# Side-chain swaps in a nanobody against a bacterial DUF3572 domain-containing protein

Target sequence: MDKEIAETRALEILTWLLSEDDLIQVFMGTTGASRDDIRSNALNHNFLISILDFVLMDDSWVLSCSKFIDTDPSQIKMIRLSLDGGEEVNWT

Starting nanobody: AVQLQASGGGFVQPGGSLRLSCAASGFLDRILQVGWFRQAPGKEREFVSSIIVAVDITNYADSVKGRFTISRDNSKNTVYLQMNSLRAEDTATYYCAKILDVRNLNLAGYWGQGTQVTVSS

This is the structural model for those sequences.
């Protein structure tokens, strides 16, 4: 997936997360991020990866998120891997 | 599907102010980015301003920075464009649209009817 497309899709996922009143509180409690932190870092790819890693912890969250952004649930992981710095394999 | 309708255009004198409204037919907070665009007769449509709705990240064309302010009110499902210090060159039909990309601000869709803004002495 193209990196700029993945960034857009990740922002759509963040939009979903911010609309989930209970789940956004779990995210903030788990990560220590405040709402101001989220706003300040929304375009940072490392921060977006942390959003995706959070959503990927639970299959029901992946399903809800994928319905919201109208994509196949398998694409949520693909978005995470396509962000800058998101690859699981390092070239050394 | 959320639809956007622009309104609030009119006739104003130079130096005057006008507020445009972009009403969403559904939940505004489910839209990635909303943008304002304008087109004067015989010219290409140009970007004016945008807002990434969930996080209130805004962008402005250089020609309008400091004079125009984009904002949102989720309780009214509306995005506003406050236009101050209006000039004759601001005369155009103004449109609002969904911007489908975070970075390409001209990748917009679902164009509705525009609202006419005329700035003349």

The site on the DUF3572 protein was mostly helical. In the nanobody's CDR1, Arg30 lay against target Phe68, and Leu32 against target Leu11 and Glu12. In CDR2, Ala54, Val55 and Ile57 met target Thr15, Ala42 and Leu43, respectively, while Asp56 paired with target Arg39. In CDR3, Val102 rested on target Thr8 and Leu11, and Arg103 paired with target Glu7.

Residues are numbered sequentially along each chain, not by an antibody scheme. All structures and binding effects here were computed rather than measured.

## Design 1: L100Y/R103L

Computed binding went down sharply with L100Y/R103L. In CDR3, Leu100 had only grazed target Thr8, whereas Arg103 had formed a salt bridge with target Glu7. The variant could not be placed reliably on the target. Loss of the charge pair was a plausible cause, though this design could not separate the swaps.

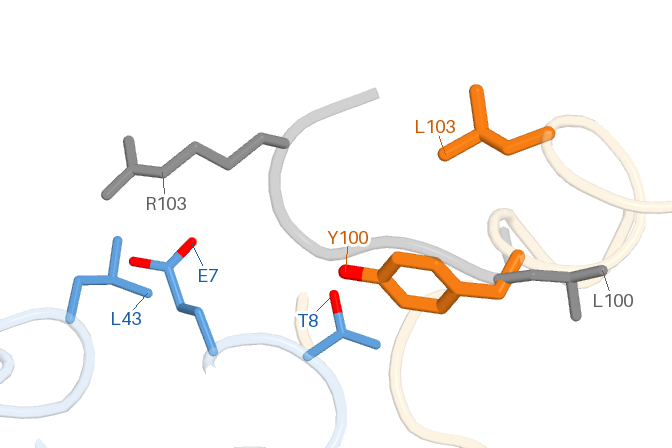
L100Y/R103L laid onto the earlier pose, with old side chains gray, new ones orange, and target Glu7, Thr8 and Leu43 blue. Only one of the repeated predictions is pictured each time, with dashes for its possible hydrogen bonds; the discussion ignores those that don't recur across predictions.

## Design 2: L32I/V102Y

L32I/V102Y ranked far lower than the starting design. Both original residues had contacted target Leu11, and the Val102 backbone had hydrogen-bonded to target Thr8. No dependable pose emerged. Either isoleucine's branching near the backbone or tyrosine's bulk might have spoiled the fit.

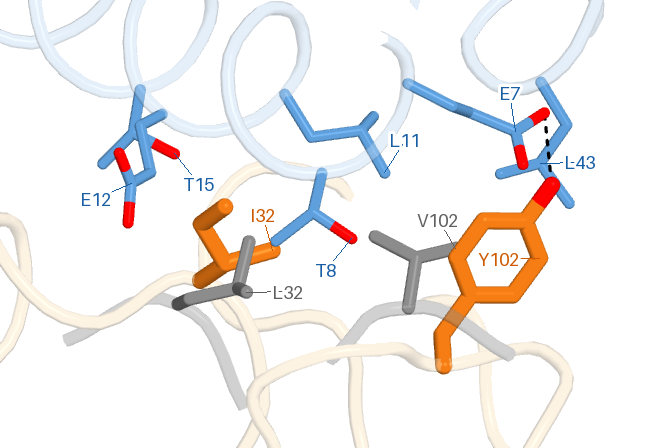
L32I/V102Y with target Glu7, Thr8, Leu11, Glu12, Thr15 and Leu43.

## Design 3: L32D

The CDR1 swap L32D was predicted to impair binding severely. The complex became uncertain, but the old contacts suggested a reason: aspartate would remove a hydrophobic partner from target Leu11 and bring a negative charge close to target Glu12.

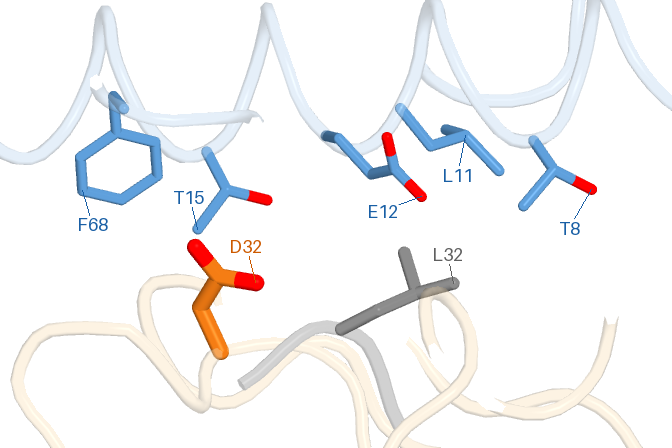
L32D among target Thr8, Leu11, Glu12, Thr15 and Phe68.

## Design 4: L32P/D101S

L32P/D101S came out far behind in the prediction, with no trustworthy pose. Proline would not reproduce leucine's reach toward target Leu11 and Glu12, and could distort CDR1. Binder Asp101 had only brushed target Thr8, making proline the likelier culprit, although it was not tested alone.

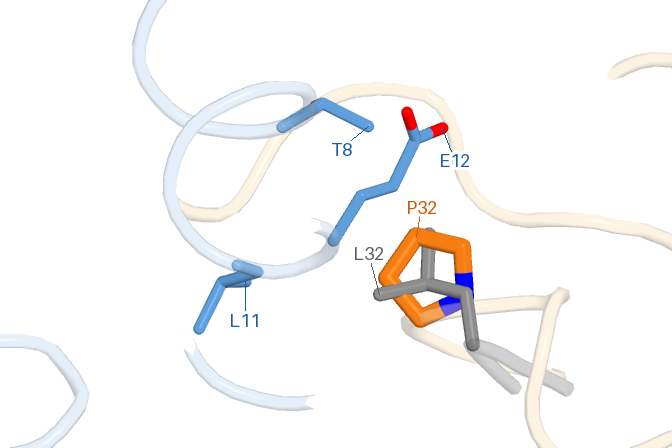
L32P beside target Thr8, Leu11 and Glu12.

## Design 5: V53I/D56A

Computed binding went up with V53I/D56A, which became the incumbent. Neither valine nor isoleucine at CDR2 position 53 held a lasting target contact. Asp56 had formed a salt bridge with target Arg39, which Ala56 scarcely reached. The contacts did not explain the gain, and neither swap could claim it alone. An exposed salt bridge can contribute little, since both charges give up favorable interactions with water to form it.

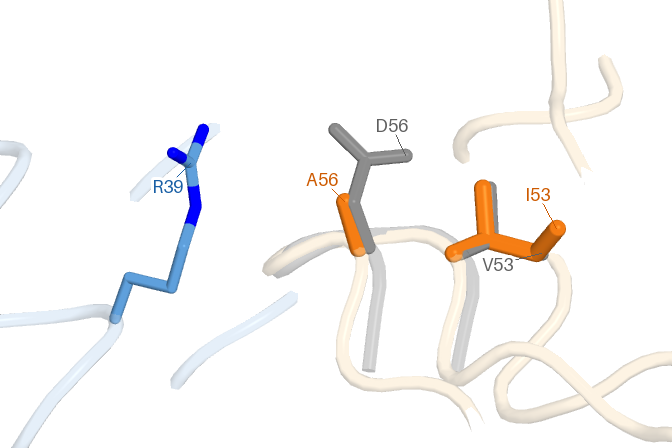
V53I/D56A with target Arg39.

## Design 6: G109D

G109D ranked higher than the incumbent and was carried forward with V53I/D56A. This CDR3 position had no persistent contact with the target before or after. Replacing a flexible glycine may have steadied the loop, but the contacts offered no explanation.

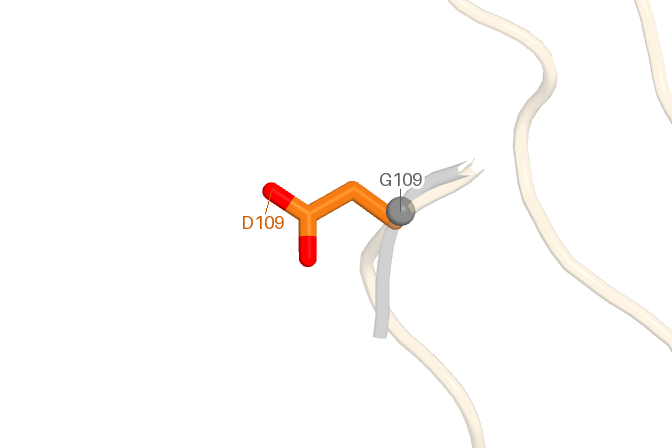
G109D, with no target residue near enough to draw.

## Design 7: A54V/D101N

A54V/D101N was far inferior by the score. Binder Ala54 had sat snugly on target Thr15, while Val54 only skimmed target Leu11, Thr15, Leu18 and Arg39. The incumbent's Asp101 had hydrogen-bonded to target Thr8, whereas Asn101 made only glancing contact with target Glu4 and Thr8. Either loosening could have contributed.

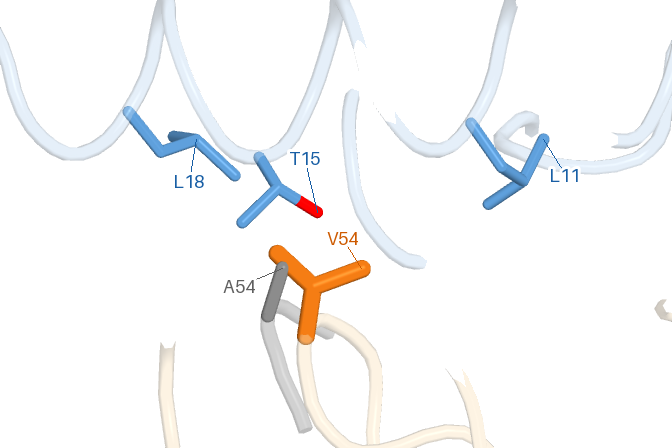
A54V near target Leu11, Thr15 and Leu18.

## Design 8: L32R/V102A

With L32R/V102A, computed binding dropped steeply, and the nanobody found no reliable position. Binder Leu32 and Val102 had both covered target Leu11, with the valine also meeting target Glu7 and Thr8. Arginine could in principle pair with target Glu12, but a long charged chain and a small alanine probably served the hydrophobic patch poorly.

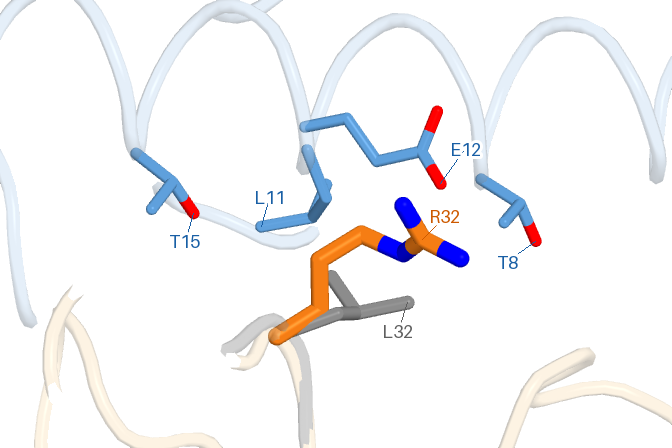
L32R laid onto the earlier pose, with target Thr8, Leu11, Glu12 and Thr15.

## Design 9: R103L

R103L alone ranked far below the incumbent. Binder Arg103 had lain along target Glu4 and Glu7, forming a salt bridge with the latter, and the leucine variant gave no credible pose. This acidic stretch of helix appeared to favor a long, positively charged partner over a purely hydrophobic one.

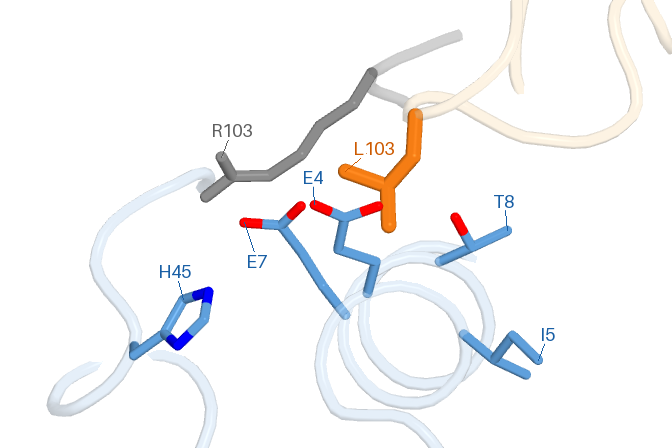
R103L laid onto the earlier pose, with target Glu4, Ile5, Glu7, Thr8 and His45.

## Design 10: L100Y

L100Y came out about level in the prediction, so the incumbent stayed. Tyrosine, like leucine, only grazed target Thr8, suggesting a peripheral position with room for a ring. Together with design 9, this pointed to R103L as the damaging swap in design 1.

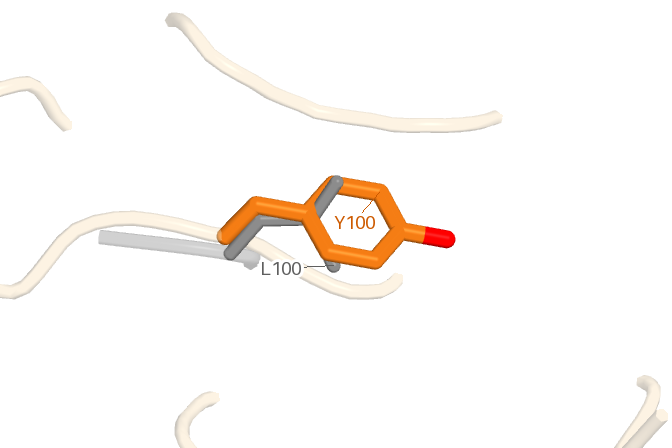
L100Y, with no target residue close enough to show.

## Design 11: D29P/I31T

D29P/I31T was predicted to impair binding greatly. Both original CDR1 residues had lightly touched target Thr15, and neither replacement kept a stable target contact. Such faint contacts hardly explained so large a fall. The swaps may instead have altered the loop that presented binder Arg30 and Leu32.

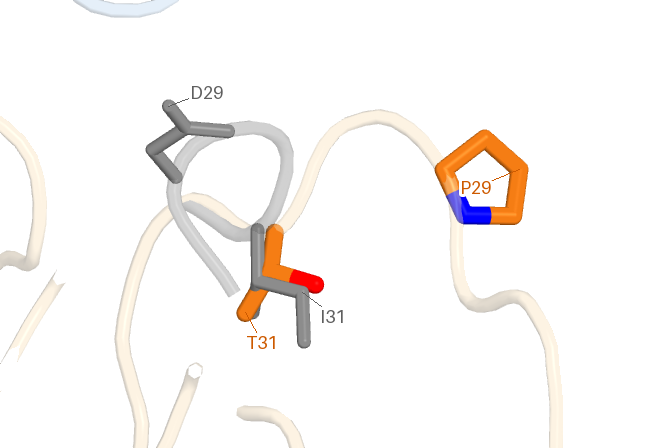
D29P/I31T, with the old binder laid onto the new pose and no target residue near enough to draw.

## Design 12: A54N

Computed binding fell a long way with A54N. The methyl group of binder Ala54 had rested on target Thr15, and the variant could not be positioned with confidence. Asparagine is larger and more polar, and either property could have been unwelcome at such a close contact.

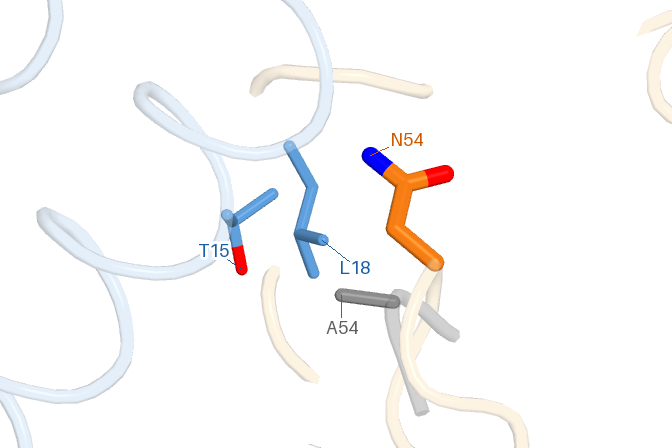
A54N beside target Thr15 and Leu18.

## Design 13: D101S

D101S came out ahead in the prediction and joined V53I/D56A/G109D in the incumbent. Binder Asp101 had hydrogen-bonded to target Thr8, which Ser101 merely brushed, so added contact did not explain the gain. Removing a negative charge near an acidic helix may have helped. Designs 4 and 7 had also removed it, but their accompanying swaps could have masked any benefit.

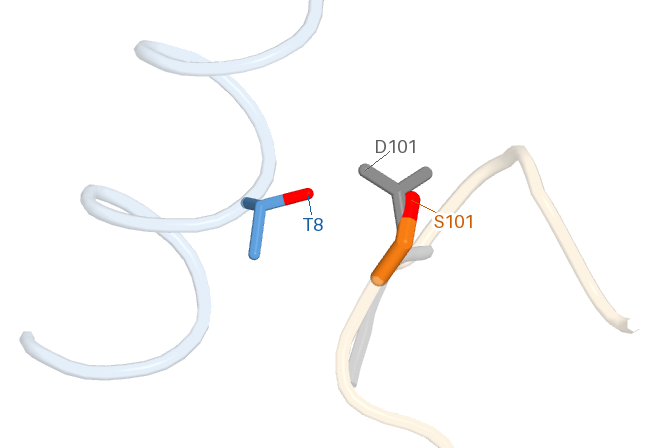
D101S next to target Thr8.

## Design 14: I52Q/R103S

I52Q/R103S ranked far lower than the new incumbent and yielded no convincing complex. In CDR2, Ile52 had made only marginal contact with target Leu11 and Leu43. Serine at binder position 103 could supply neither arginine's reach to target Glu4 nor its salt bridge to Glu7. That reading agreed with design 9, though I52Q may have added to the loss.

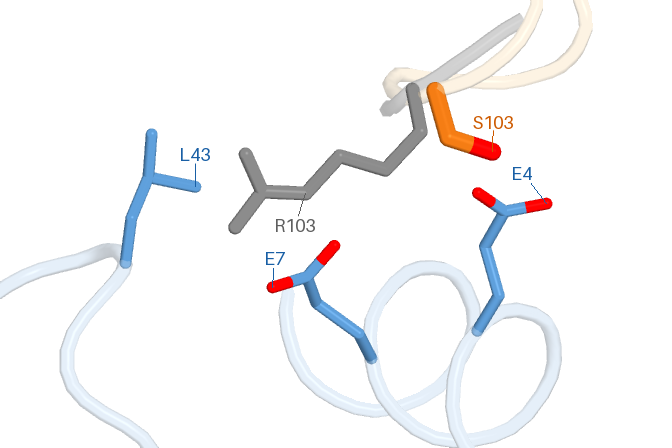
R103S laid onto the earlier pose, with target Glu4, Glu7 and Leu43.

## Design 15: A54Y/R103Y

By the score, A54Y/R103Y was greatly inferior, and its placement was uncertain. One tyrosine replaced the small methyl facing target Thr15, and the other removed the positive charge facing target Glu7. Both positions had already been sensitive to single swaps, so either change might have sufficed.

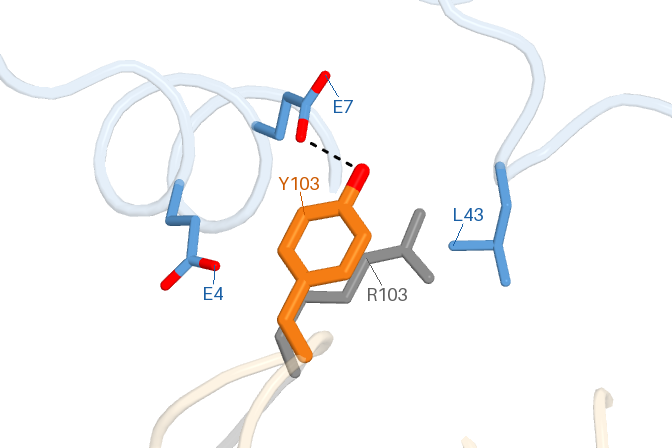
R103Y with target Glu4, Glu7 and Leu43.

## Design 16: A54V/A56G

A54V/A56G fell far behind in the prediction. Binder Val54 pressed against target Leu18 as well as Thr15, but over in CDR3, Val102 lost its contact with target Glu7. Binder position 56 had no sustained target contact either way, although glycine could have made CDR2 more flexible.

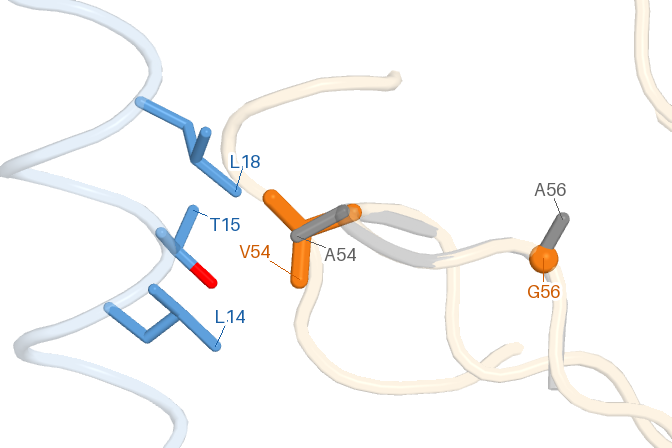
A54V/A56G with target Leu14, Thr15 and Leu18.

## Design 17: A54V

A54V by itself sent computed binding far down. Valine again gained target Leu18 while binder Val102 lost target Glu7, so A56G was not needed for the drop. The extra bulk probably shifted the nanobody on the helix, consistent with the poor predictions for every design that enlarged Ala54.

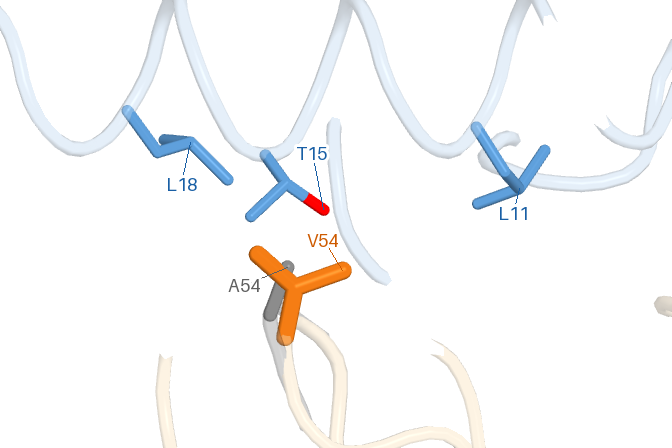
A54V with target Leu11, Thr15 and Leu18.

## The resulting design: V53I/D56A/D101S/G109D

Design 13 was the best overall and ranked far higher than the start in predicted binding, with a confidently modelled interface.

Final nanobody: AVQLQASGGGFVQPGGSLRLSCAASGFLDRILQVGWFRQAPGKEREFVSSIIIAVAITNYADSVKGRFTISRDNSKNTVYLQMNSLRAEDTATYYCAKILSVRNLNLADYWGQGTQVTVSS

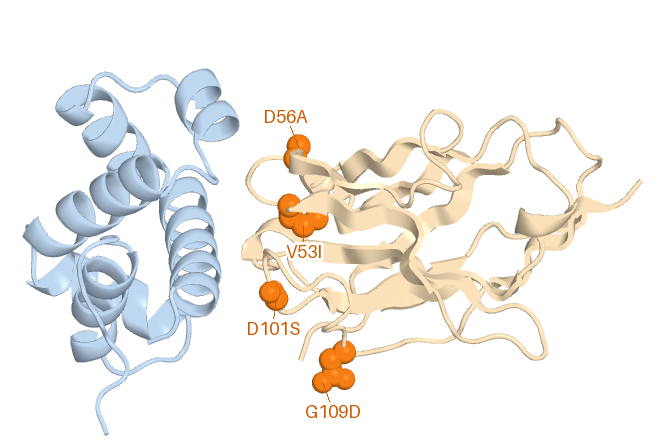
The whole final complex, with the target pale blue, the binder pale orange and side chains that differ from the start as orange spheres.

## What this target wants from a binder

The predictions favored aliphatic side chains around target Leu11: leucine at binder position 32 and valine at 102, whose backbone also hydrogen-bonded to target Thr8. Val102 was never swapped alone, so its case was less direct. They also favored arginine at 103, facing target Glu4 and Glu7, and a small alanine at 54 against target Thr15. Binder Arg30 on target Phe68, Val55 on target Arg39 and Ala42, and Ile57 on target Leu43 completed the interface but were never varied.

The predicted gains came from outside this core, through V53I/D56A together, G109D and D101S. Neither the salt bridge from binder Asp56 nor the hydrogen bond from Asp101 had to be preserved. The predictions argued against charge at binder position 32, extra bulk at 54, neutral replacements for Arg103, and the paired CDR1 swap D29P/I31T.